# Shaping a helical minibinder against an archaeal ASCH domain

The target is an ASCH domain-containing protein from Archaea, and the sequence used here may be a single domain of it.

Target sequence: MKALSLKQPWADLIVQGKKIIETRKWRTNFRGEFYIHASKSFDKKNCESFGIKNPVTGALIGKVELVNVKEYKNKKEFDEDYRKHFAKNFVRYGYLLRNIKRINPVPYKGKLNFFEVKTKHLNSV

The site consists mostly of loops and is rich in basic side chains. One target loop runs from Lys25 through Trp26 and Arg27 to Asn29, and another runs from Lys109 through Leu112 to Phe115. Target Lys7, Lys40, Ser41 and Arg92 also belong to the site, along with the strand residues Arg24, Glu71 and Tyr93.

The binder is a 90-residue helical miniprotein.

Starting binder sequence: NAEADLLAAALEYFLDRINSSDASDSSKVRMFKDFMKFLEELIEETSDPELKEMVQELKEEVEELYGEFLEETEDEAAEELEEEKAKEKQ

Co-folded model of the target and the binder:
């Protein structure tokens, strides 16, 4: 199963079901279930703004499904989805997320973009 | 758009090589720089303004990913140093 690494608080907002669009400058052909990975680095100012003092980092924290990729034609169209992506700066693409599940944090080394997770390291107990 | 899909596939292929490679961190730095140089050359050689803009946006994404790679590499080095210091005090 693939994973995607994000800085906190954005990873937490996804697994809470608040952020249902991940914004990217580039599209992907990938569709399906993937882990949300909280990266080691985090956005301290935005974590404070969302009331997150000690974010989980360096771990898999949830699962979601990438169901479609939306292309935003302009900033107006992008900003209409603000409550779904929480991004202020215009980018071209939104990855539409569904079927969100929180998991107990599993320490895991992040990699760039979508990366494969070795299932032998994940115990479901 | 066929060009955008091809460029997305090229990025994914490059990142799969970075993520799966046994190469050293310095070799991966070179792989990033070679890919960014390739994208610069593609921008210069392309006459289509729309394709030129697409490749420019891709290069900016690769630059961001390179920054993330460097940050993680520095964090790992710092952790290894702290672990070595802790062992020396034992």
């Amino acid at each position: 199963m693939k994973a995607l690494s994000l800085k906190q608080p954005w990873a937490d907002l996804i697994v809470q079901g608040k952020k249902i669009i991940e914004t990217r400058k580039w599209r992907t052909n990938f569709r399906g279930e993937f882990y949300i990975h909280a990266s080691k680095s985090f956005d301290k100012k935005n974590c404070e703004s969302f009331g997150i003092k000690n974010p989980v980092t360096g771990a898999l924290i949830g699962k979601v499904e990438l169901v479609n990729v939306k292309e935003y034609k302009n900033k107006k169209e992008f900003d209409e989805d603000y409550r779904k992506h929480f991004a202020k700066n215009f980018v071209r693409y939104g990855y539409l997320l569904r079927n969100i599940k929180r998991i107990n944090p599993v320490p895991y080394k992040g990699k760039l973009n979508f990366f494969e997770v070795k299932t032998k390291h994940l115990n479901s107990v | 758009n066929a060009e955008a899909d091809l460029l997305a596939a090229a990025l994914e292929y490059f990142l799969d090589r970075i993520n799966s490679s046994d190469a050293s961190d310095s070799s991966k730095v070179r792989m990033f720089k070679d890919f960014m140089k390739f994208l610069e050359e593609l921008i210069e050689e392309t006459s289509d303004p729309e394709l030129k803009e697409m490749v420019q946006e891709l290069k900016e994404e690769v630059e961001e990913l390179y920054g993330e790679f460097l940050e993680e590499t520095e964090d790992e080095a710092a952790e290894e140093l702290e672990e070595e210091k802790a062992k020396e005090k034992q």

At the start, Leu7 from the binder's first helix and Met54, Glu57, Leu58 and Glu61 from its third lie against target Trp26. Binder Leu15, Phe32 and Phe69 meet target Leu112, while Asn19 hydrogen-bonds to the backbone of that target loop. Several acidic binder residues pair with target lysines and an arginine.

All structures and binding effects described here are predicted by computation, and none is measured in a laboratory. Each mutant is built on the running best and compared with it. Swaps are always in the binder, and residues are the binder's unless marked as the target's.

## Around the Trp26 loop of the target

A8M/E57D is superior to the starting design by the score. In the first helix, Ala8 reaches only target Arg27, whereas the long, flexible Met8 lies along target Trp26, Arg27, Thr28 and Asn29. In the third helix, Asp57 keeps the contact with target Trp26 and adds a salt bridge to target Arg92. Leu11 also meets the tryptophan, and Glu53 pairs with the same arginine. These gains seem to outweigh the lost salt bridge from Asp5 to target Arg27 and the lost hydrogen bond from Glu12 to target Thr28. Both swaps are carried forward, with the credit undivided.

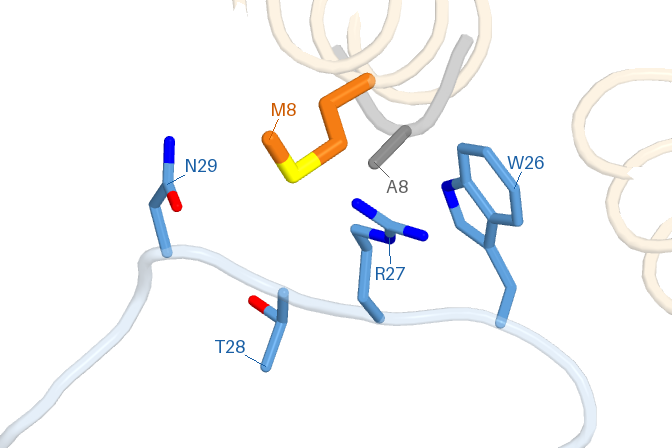
A8M beside target Trp26, Arg27, Thr28 and Asn29, with the old side chain in gray, the new one in orange and target residues in blue. Each close-up shows one of several predicted models, with close polar atoms joined by dashes; the text counts only contacts that most of the models share.

The calculation favors E53R/E64D over the running best. Reversing the charge at position 53 in the third helix trades the salt bridge with target Arg92 for one with target Glu71, although it puts a positive charge near target Arg27 and Arg92. Asp64 retains the salt bridge to target Lys25 and sits against that side chain. The new pairing and the snug fit of the shorter acid may together outweigh the repulsion. Both swaps stay.

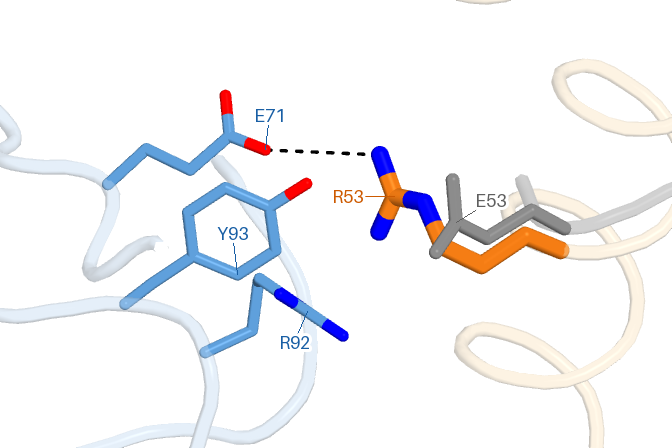
E53R with target Glu71, Arg92 and Tyr93.

## The Leu112 loop and neighboring lysines of the target

L11F/E72I/E76Y is favored by the calculation. Phe11 touches target Trp26 as leucine does, but offers it an aromatic ring. Farther along the third helix, Glu72 grazes target Ser39, Lys40 and Ser41, while Ile72 instead brushes target Gly110, Lys111 and Leu112. Tyr76 gives up a salt bridge with target Lys109 and rests against it, a reminder that lysine has a hydrocarbon stem as well as a charge. Leu65 also gains contact with target Leu112. More nonpolar contact is a plausible explanation, and all three swaps join the running best.

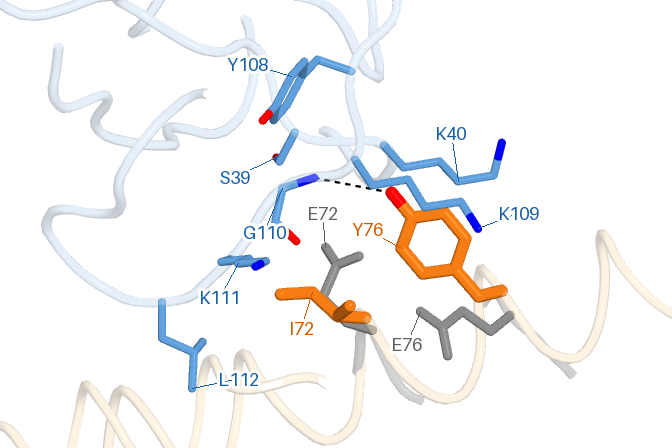
E76Y and E72I with target Ser39, Lys40 and the stretch from Tyr108 to Leu112.

L58R/L65M is far inferior by the score. Leu58 lies against target Trp26 and Leu65 against target Leu112, so this mutant alters the third helix at both hydrophobic patches. It yields no reliable bound model, and its contacts cannot be read. A charge in place of Leu58 is a likely liability, though Met65 may contribute. Both leucines remain.

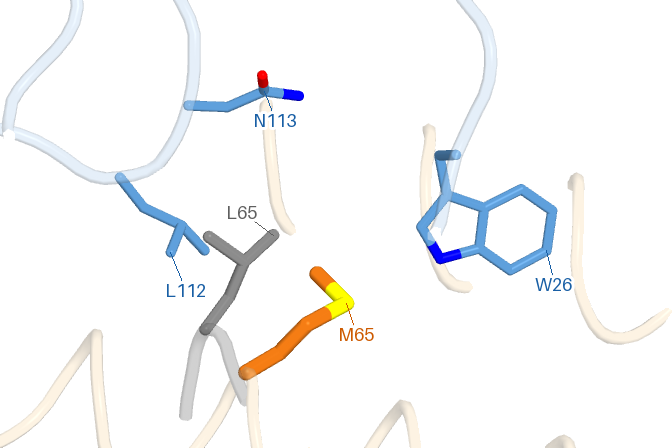
L65M with target Trp26, Leu112 and Asn113.

With I18V/D75A, the score is essentially unchanged. Val18, like isoleucine, only skims target Leu112, and Ala75 touches target Lys40 as aspartate does. Glu68 settles against target Leu112. Neither the extra carbon at 18 nor the charge at 75 appears essential, and the running best stays as it is.

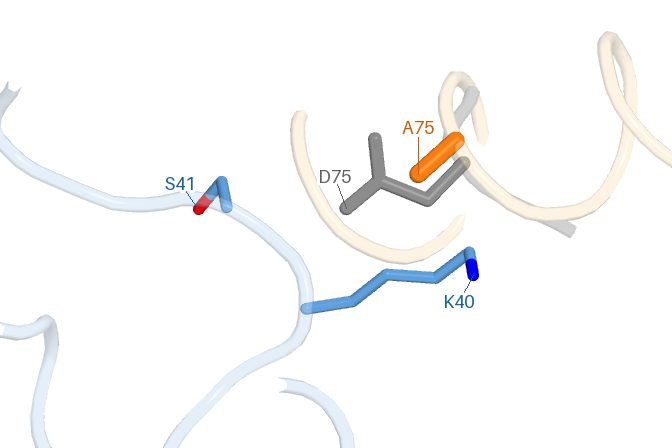
D75A with target Lys40 and Ser41.

The calculation also has no clear preference for or against E71R/E79G. Binder Glu71 forms a salt bridge with target Lys7, and Arg71 keeps contact while bringing like charges together. Gly79 loses a faint contact with target Lys40. Meanwhile, Ile18 and Glu68 meet target Leu112, and Asp75 gains a backbone hydrogen bond with target Lys40. Either these compensate or the salt bridge is worth little. Neither swap is kept.

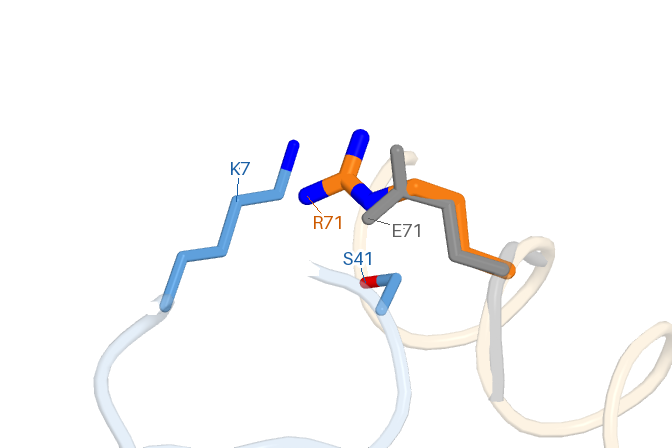
E71R with target Lys7 and Ser41.

L7Q/L15A/Y76K is strongly disfavored by the calculation. Gln7 still touches target Trp26, but with a polar side chain. Ala15 only grazes target Leu112 and Asn113, where leucine sits firmly against the asparagine, and Lys76 loses the tyrosine's contact with target Lys109. The binder shifts: Asn19 loses its backbone hydrogen bond with target Lys111, and Met54 and Asp57 leave target Trp26. New contacts from Asp5, Phe11 and Ile18 do not make up for this. Removing nonpolar surface in three places probably unseats the helices, so the mutant is dropped.

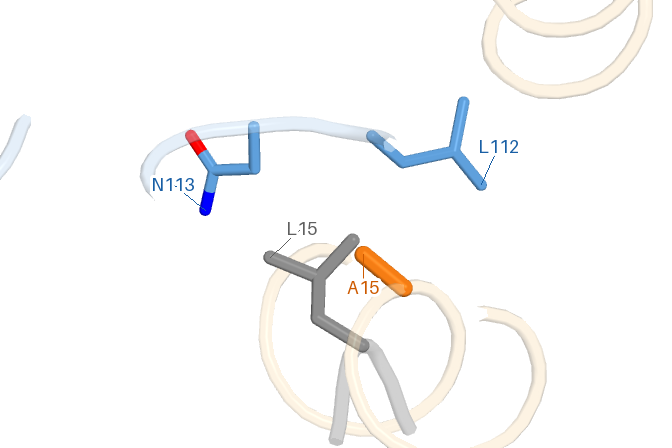
L15A with target Leu112 and Asn113.

## Along the binder's third helix

By the score, L58K/D64W/I72T falls far below the running best. Lys58 puts a charge where leucine meets target Trp26, Trp64 replaces the acid paired with target Lys25 by a bulky ring, and Thr72 makes a light contact with the target's Leu112 loop more polar. No dependable complex is predicted. The result echoes the mutant carrying Arg58, although any of these swaps could contribute, and none is adopted.

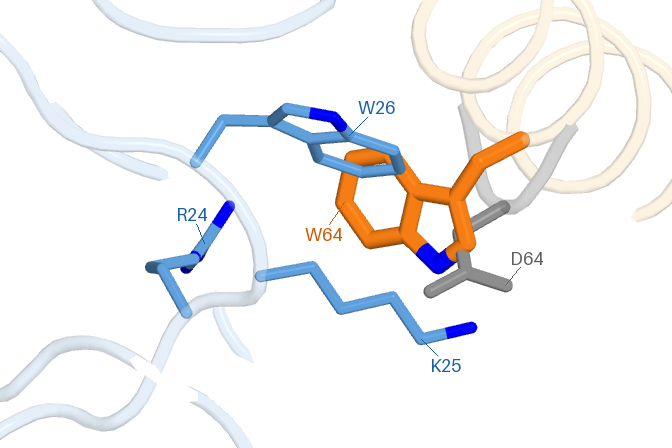
D64W with target Arg24, Lys25 and Trp26.

L58F/E71R is inferior by the score. Phe58 keeps the contact with target Trp26. Arg71 again replaces the salt bridge to target Lys7 with a like-charge approach, and here it also touches target Ser41. Phe11, Glu68 and Asp75 pick up contacts, to no net benefit. Because E71R is tolerated alongside E79G, suspicion falls on Phe58, whose rigid ring may fit beside the tryptophan less well than leucine. The running best is retained.

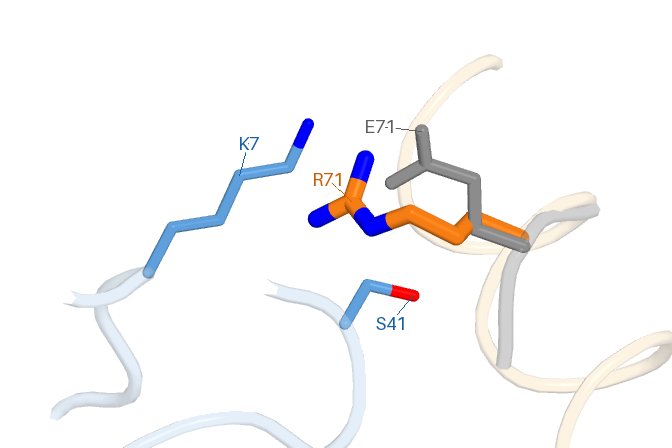
E71R in this mutant, with target Lys7 and Ser41.

L15I/I72E comes out about level by the score. Ile15 preserves the contact with target Asn113, and Glu72 turns from the target's Leu112 loop back toward a light touch on target Ser39 and Lys40. Phe11 reaches target Asn113 and Ile18 meets target Leu112. Both positions seem to tolerate these swaps, unless opposite effects cancel. Neither is carried forward from this mutant.

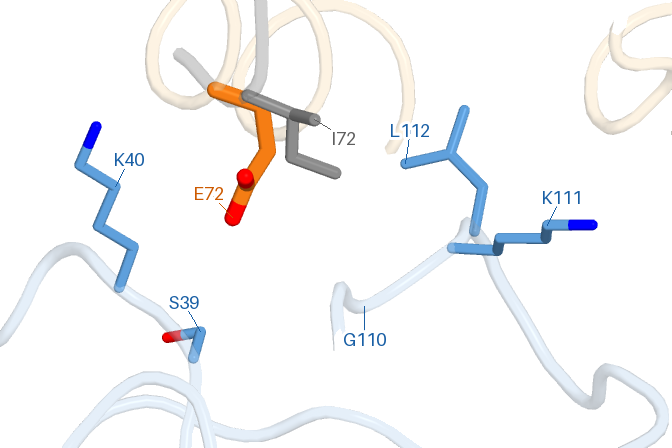
I72E with target Ser39, Lys40, Gly110, Lys111 and Leu112.

The calculation strongly disfavors M8W/E68F. Trp8 covers the same target stretch as methionine, from Trp26 to Asn29. Phe68 reaches target Ser5, Lys7, Ser39 and Leu112, where glutamate only skims the leucine. Ile18 gains target Leu112, while Asp57 loses target Trp26. These contacts do not explain so large a drop, although the big rings may crowd the interface or cover polar groups without satisfying them. The mutant is set aside.

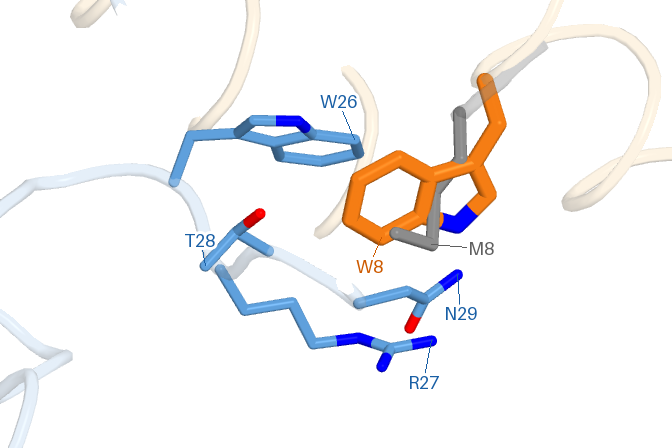
M8W with target Trp26, Arg27, Thr28 and Asn29.

D57Y/L58V proves far inferior by the score. Both original residues touch target Trp26. Tyr57 adds bulk and removes an acid near target Arg92, while Val58 is shorter than leucine and less suited to a helix. No trustworthy placement emerges, so the cause is uncertain, but it is another loss involving Leu58. Both swaps are discarded.

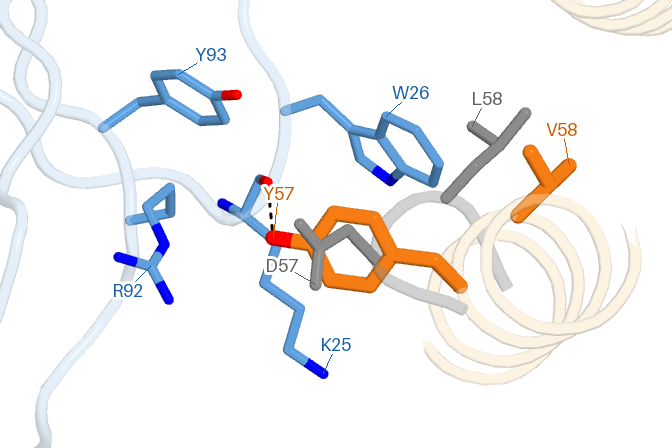
D57Y and L58V with target Lys25, Trp26, Arg92 and Tyr93.

L15Y/E61R is heavily disfavored by the calculation. In the running best, Glu61 forms a salt bridge with target Arg24, hydrogen-bonds to the backbone of target Lys25 and touches target Trp26. Arginine would bring a positive charge into this basic spot, and Tyr15 may be too large for the space beside target Asn113. With no credible bound model, both explanations remain inferences. Neither swap is kept.

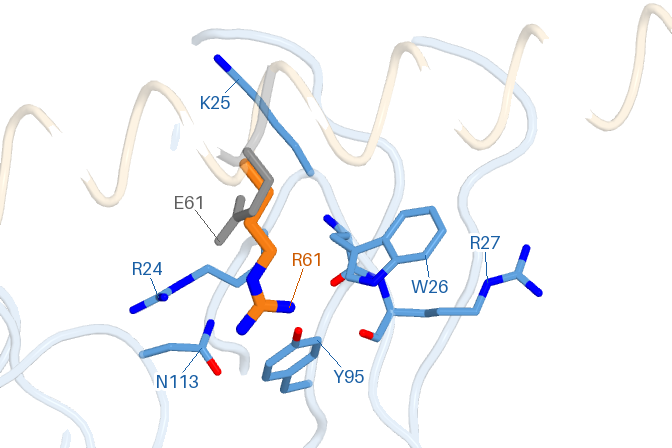
E61R laid onto the pose of the running best, with target Arg24, Lys25, Trp26, Arg27, Tyr95 and Asn113.

For E68S/E71W, the score is again far inferior. Ser68 skims target Leu112 much as glutamate does, and Trp71 exchanges the salt bridge with target Lys7 for contact with target Ser41. Phe11 gains target Asn113. The lost bridge alone seems insufficient, since E71R/E79G loses it without harm. Removing two acids near a basic surface or adding a large ring may matter, but the contacts do not settle it. The running best is unchanged.

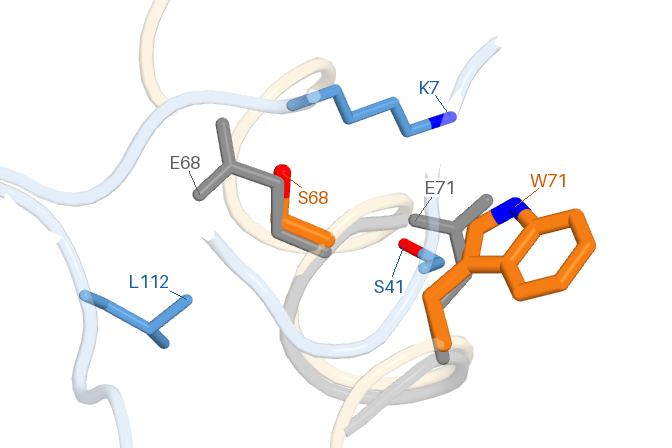
E71W and E68S with target Lys7, Ser41 and Leu112.

## The binder's first helix and the contacts beside it

A4V/L15I is superior by the score. Ala4 scarcely reaches target Arg27, whereas Val4 rests against it, and Ile15 keeps the contact with target Asn113. Phe11 also meets that asparagine. Asp57 loses contact with target Trp26, and Glu50 comes close to the like-charged target Glu71. Since L15I makes no clear difference alongside I72E, Val4 is the likelier source of the gain, though it is not tested alone. Both swaps enter the running best.

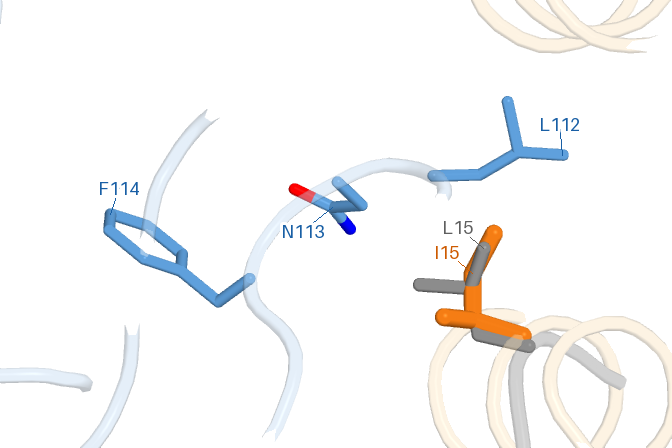
L15I with target Leu112, Asn113 and Phe114.

The calculation rates E12D/F69L about equal to the running best. Neither acid at position 12 holds a lasting target contact, and Leu69 meets target Leu112 as phenylalanine does. Asp75 gains a hydrogen bond to the backbone of target Ser41. Position 69 apparently does not require an aromatic ring, but the swaps bring no advantage and are left out.

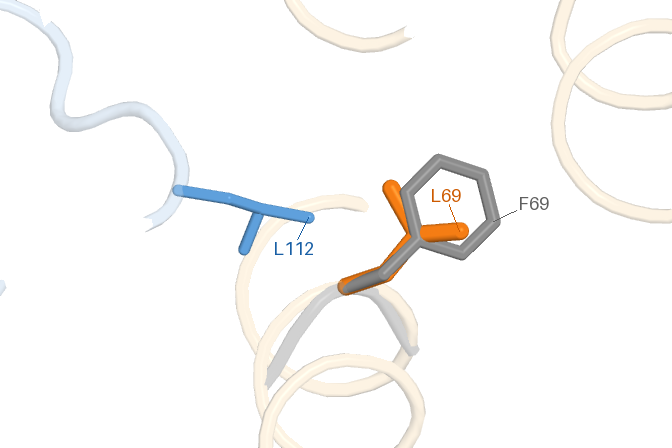
F69L with target Leu112.

M8Y/F11L/D75Y is much inferior by the score. Tyr8 touches target Thr28 and Asn29 and hydrogen-bonds to the latter's backbone, but lacks methionine's contacts with target Trp26 and Arg27. Leu11 keeps target Trp26 and loses target Asn113, while Tyr75 still touches target Lys40. Glu61 loses its hydrogen bond to the backbone of target Lys25. The weakened hold on the target's Trp26 loop probably outweighs new contacts from Ile15, Asp57 and Glu68 and the relief of repulsion at Glu50. None of the swaps is retained.

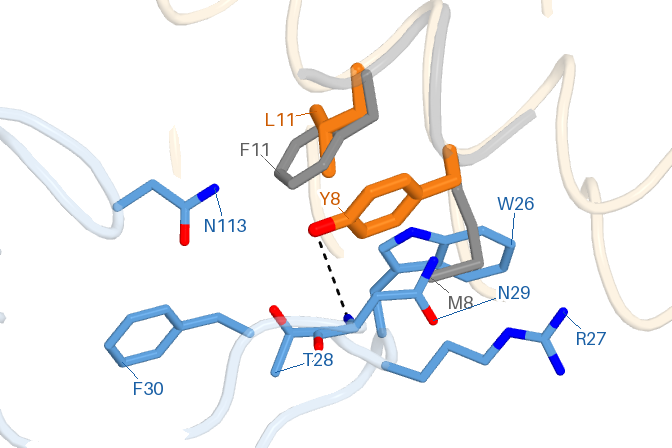
M8Y and F11L with target Trp26 through Phe30 and Asn113.

The calculation disfavors E61Q/D64L/E71G. Gln61 preserves the backbone hydrogen bond to target Lys25 and the contacts with that residue and target Trp26. Leu64 touches target Lys25 without a salt bridge, and Gly71 loses target Lys7 altogether. Glu60 steps in to pair with target Lys25. Even so, removing three negative charges opposite a basic surface is a plausible cost, and glycine may also loosen the helix. The mutant is not adopted.

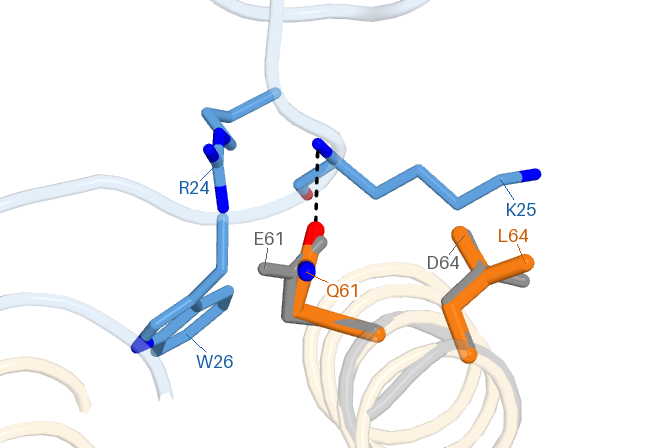
E61Q and D64L with target Arg24, Lys25 and Trp26.

## The assembled interface

The best design overall carries A4V/A8M/L11F/L15I/E53R/E57D/E64D/E72I/E76Y. It is far superior to the start by the score, and its interface is predicted with confidence.

Final binder sequence: NAEVDLLMAAFEYFIDRINSSDASDSSKVRMFKDFMKFLEELIEETSDPELKRMVQDLKEEVEDLYGEFLEITEDYAAEELEEEKAKEKQ

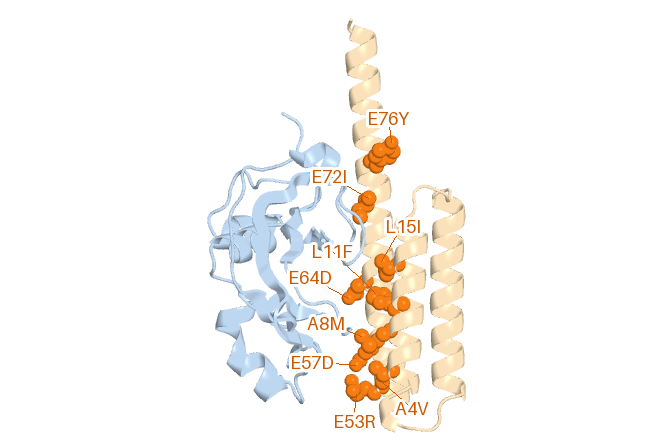
The whole final complex, with the target in pale blue, the binder in pale orange and side chains that differ from the start as orange spheres.

The predictions favor a binder that surrounds target Trp26 with well-fitted nonpolar side chains: Leu7, Met8, Phe11, Met54 and Leu58, with Val4 on neighboring target Arg27. At the other patch, they favor leucine or isoleucine at 15 against target Asn113, and Phe32, Leu65 and either phenylalanine or leucine at 69 against target Leu112. Asn19 supplies hydrogen bonding to that loop's backbone, while Ile72 and Tyr76 cover target Lys111 and Lys109.

Around these patches, the favored design places Asp57 at target Arg92, Glu61 and Asp64 at target Lys25, and Arg53 at target Glu71. Binder Glu71 pairs with target Lys7, though that bridge appears dispensable in at least one mutant. Positions 12, 18 and 79 tolerate the swaps tried.

The predictions argue against replacing Leu58, stripping nonpolar surface from the first helix, or removing several acids at once. Mutants with large aromatic rings at 8, 15, 57, 64, 68, 71 or 75 also fare poorly. Because every swap is tested in company, these warnings apply most firmly to the combinations, and they suggest that fit and charge matter more to predicted binding than added bulk.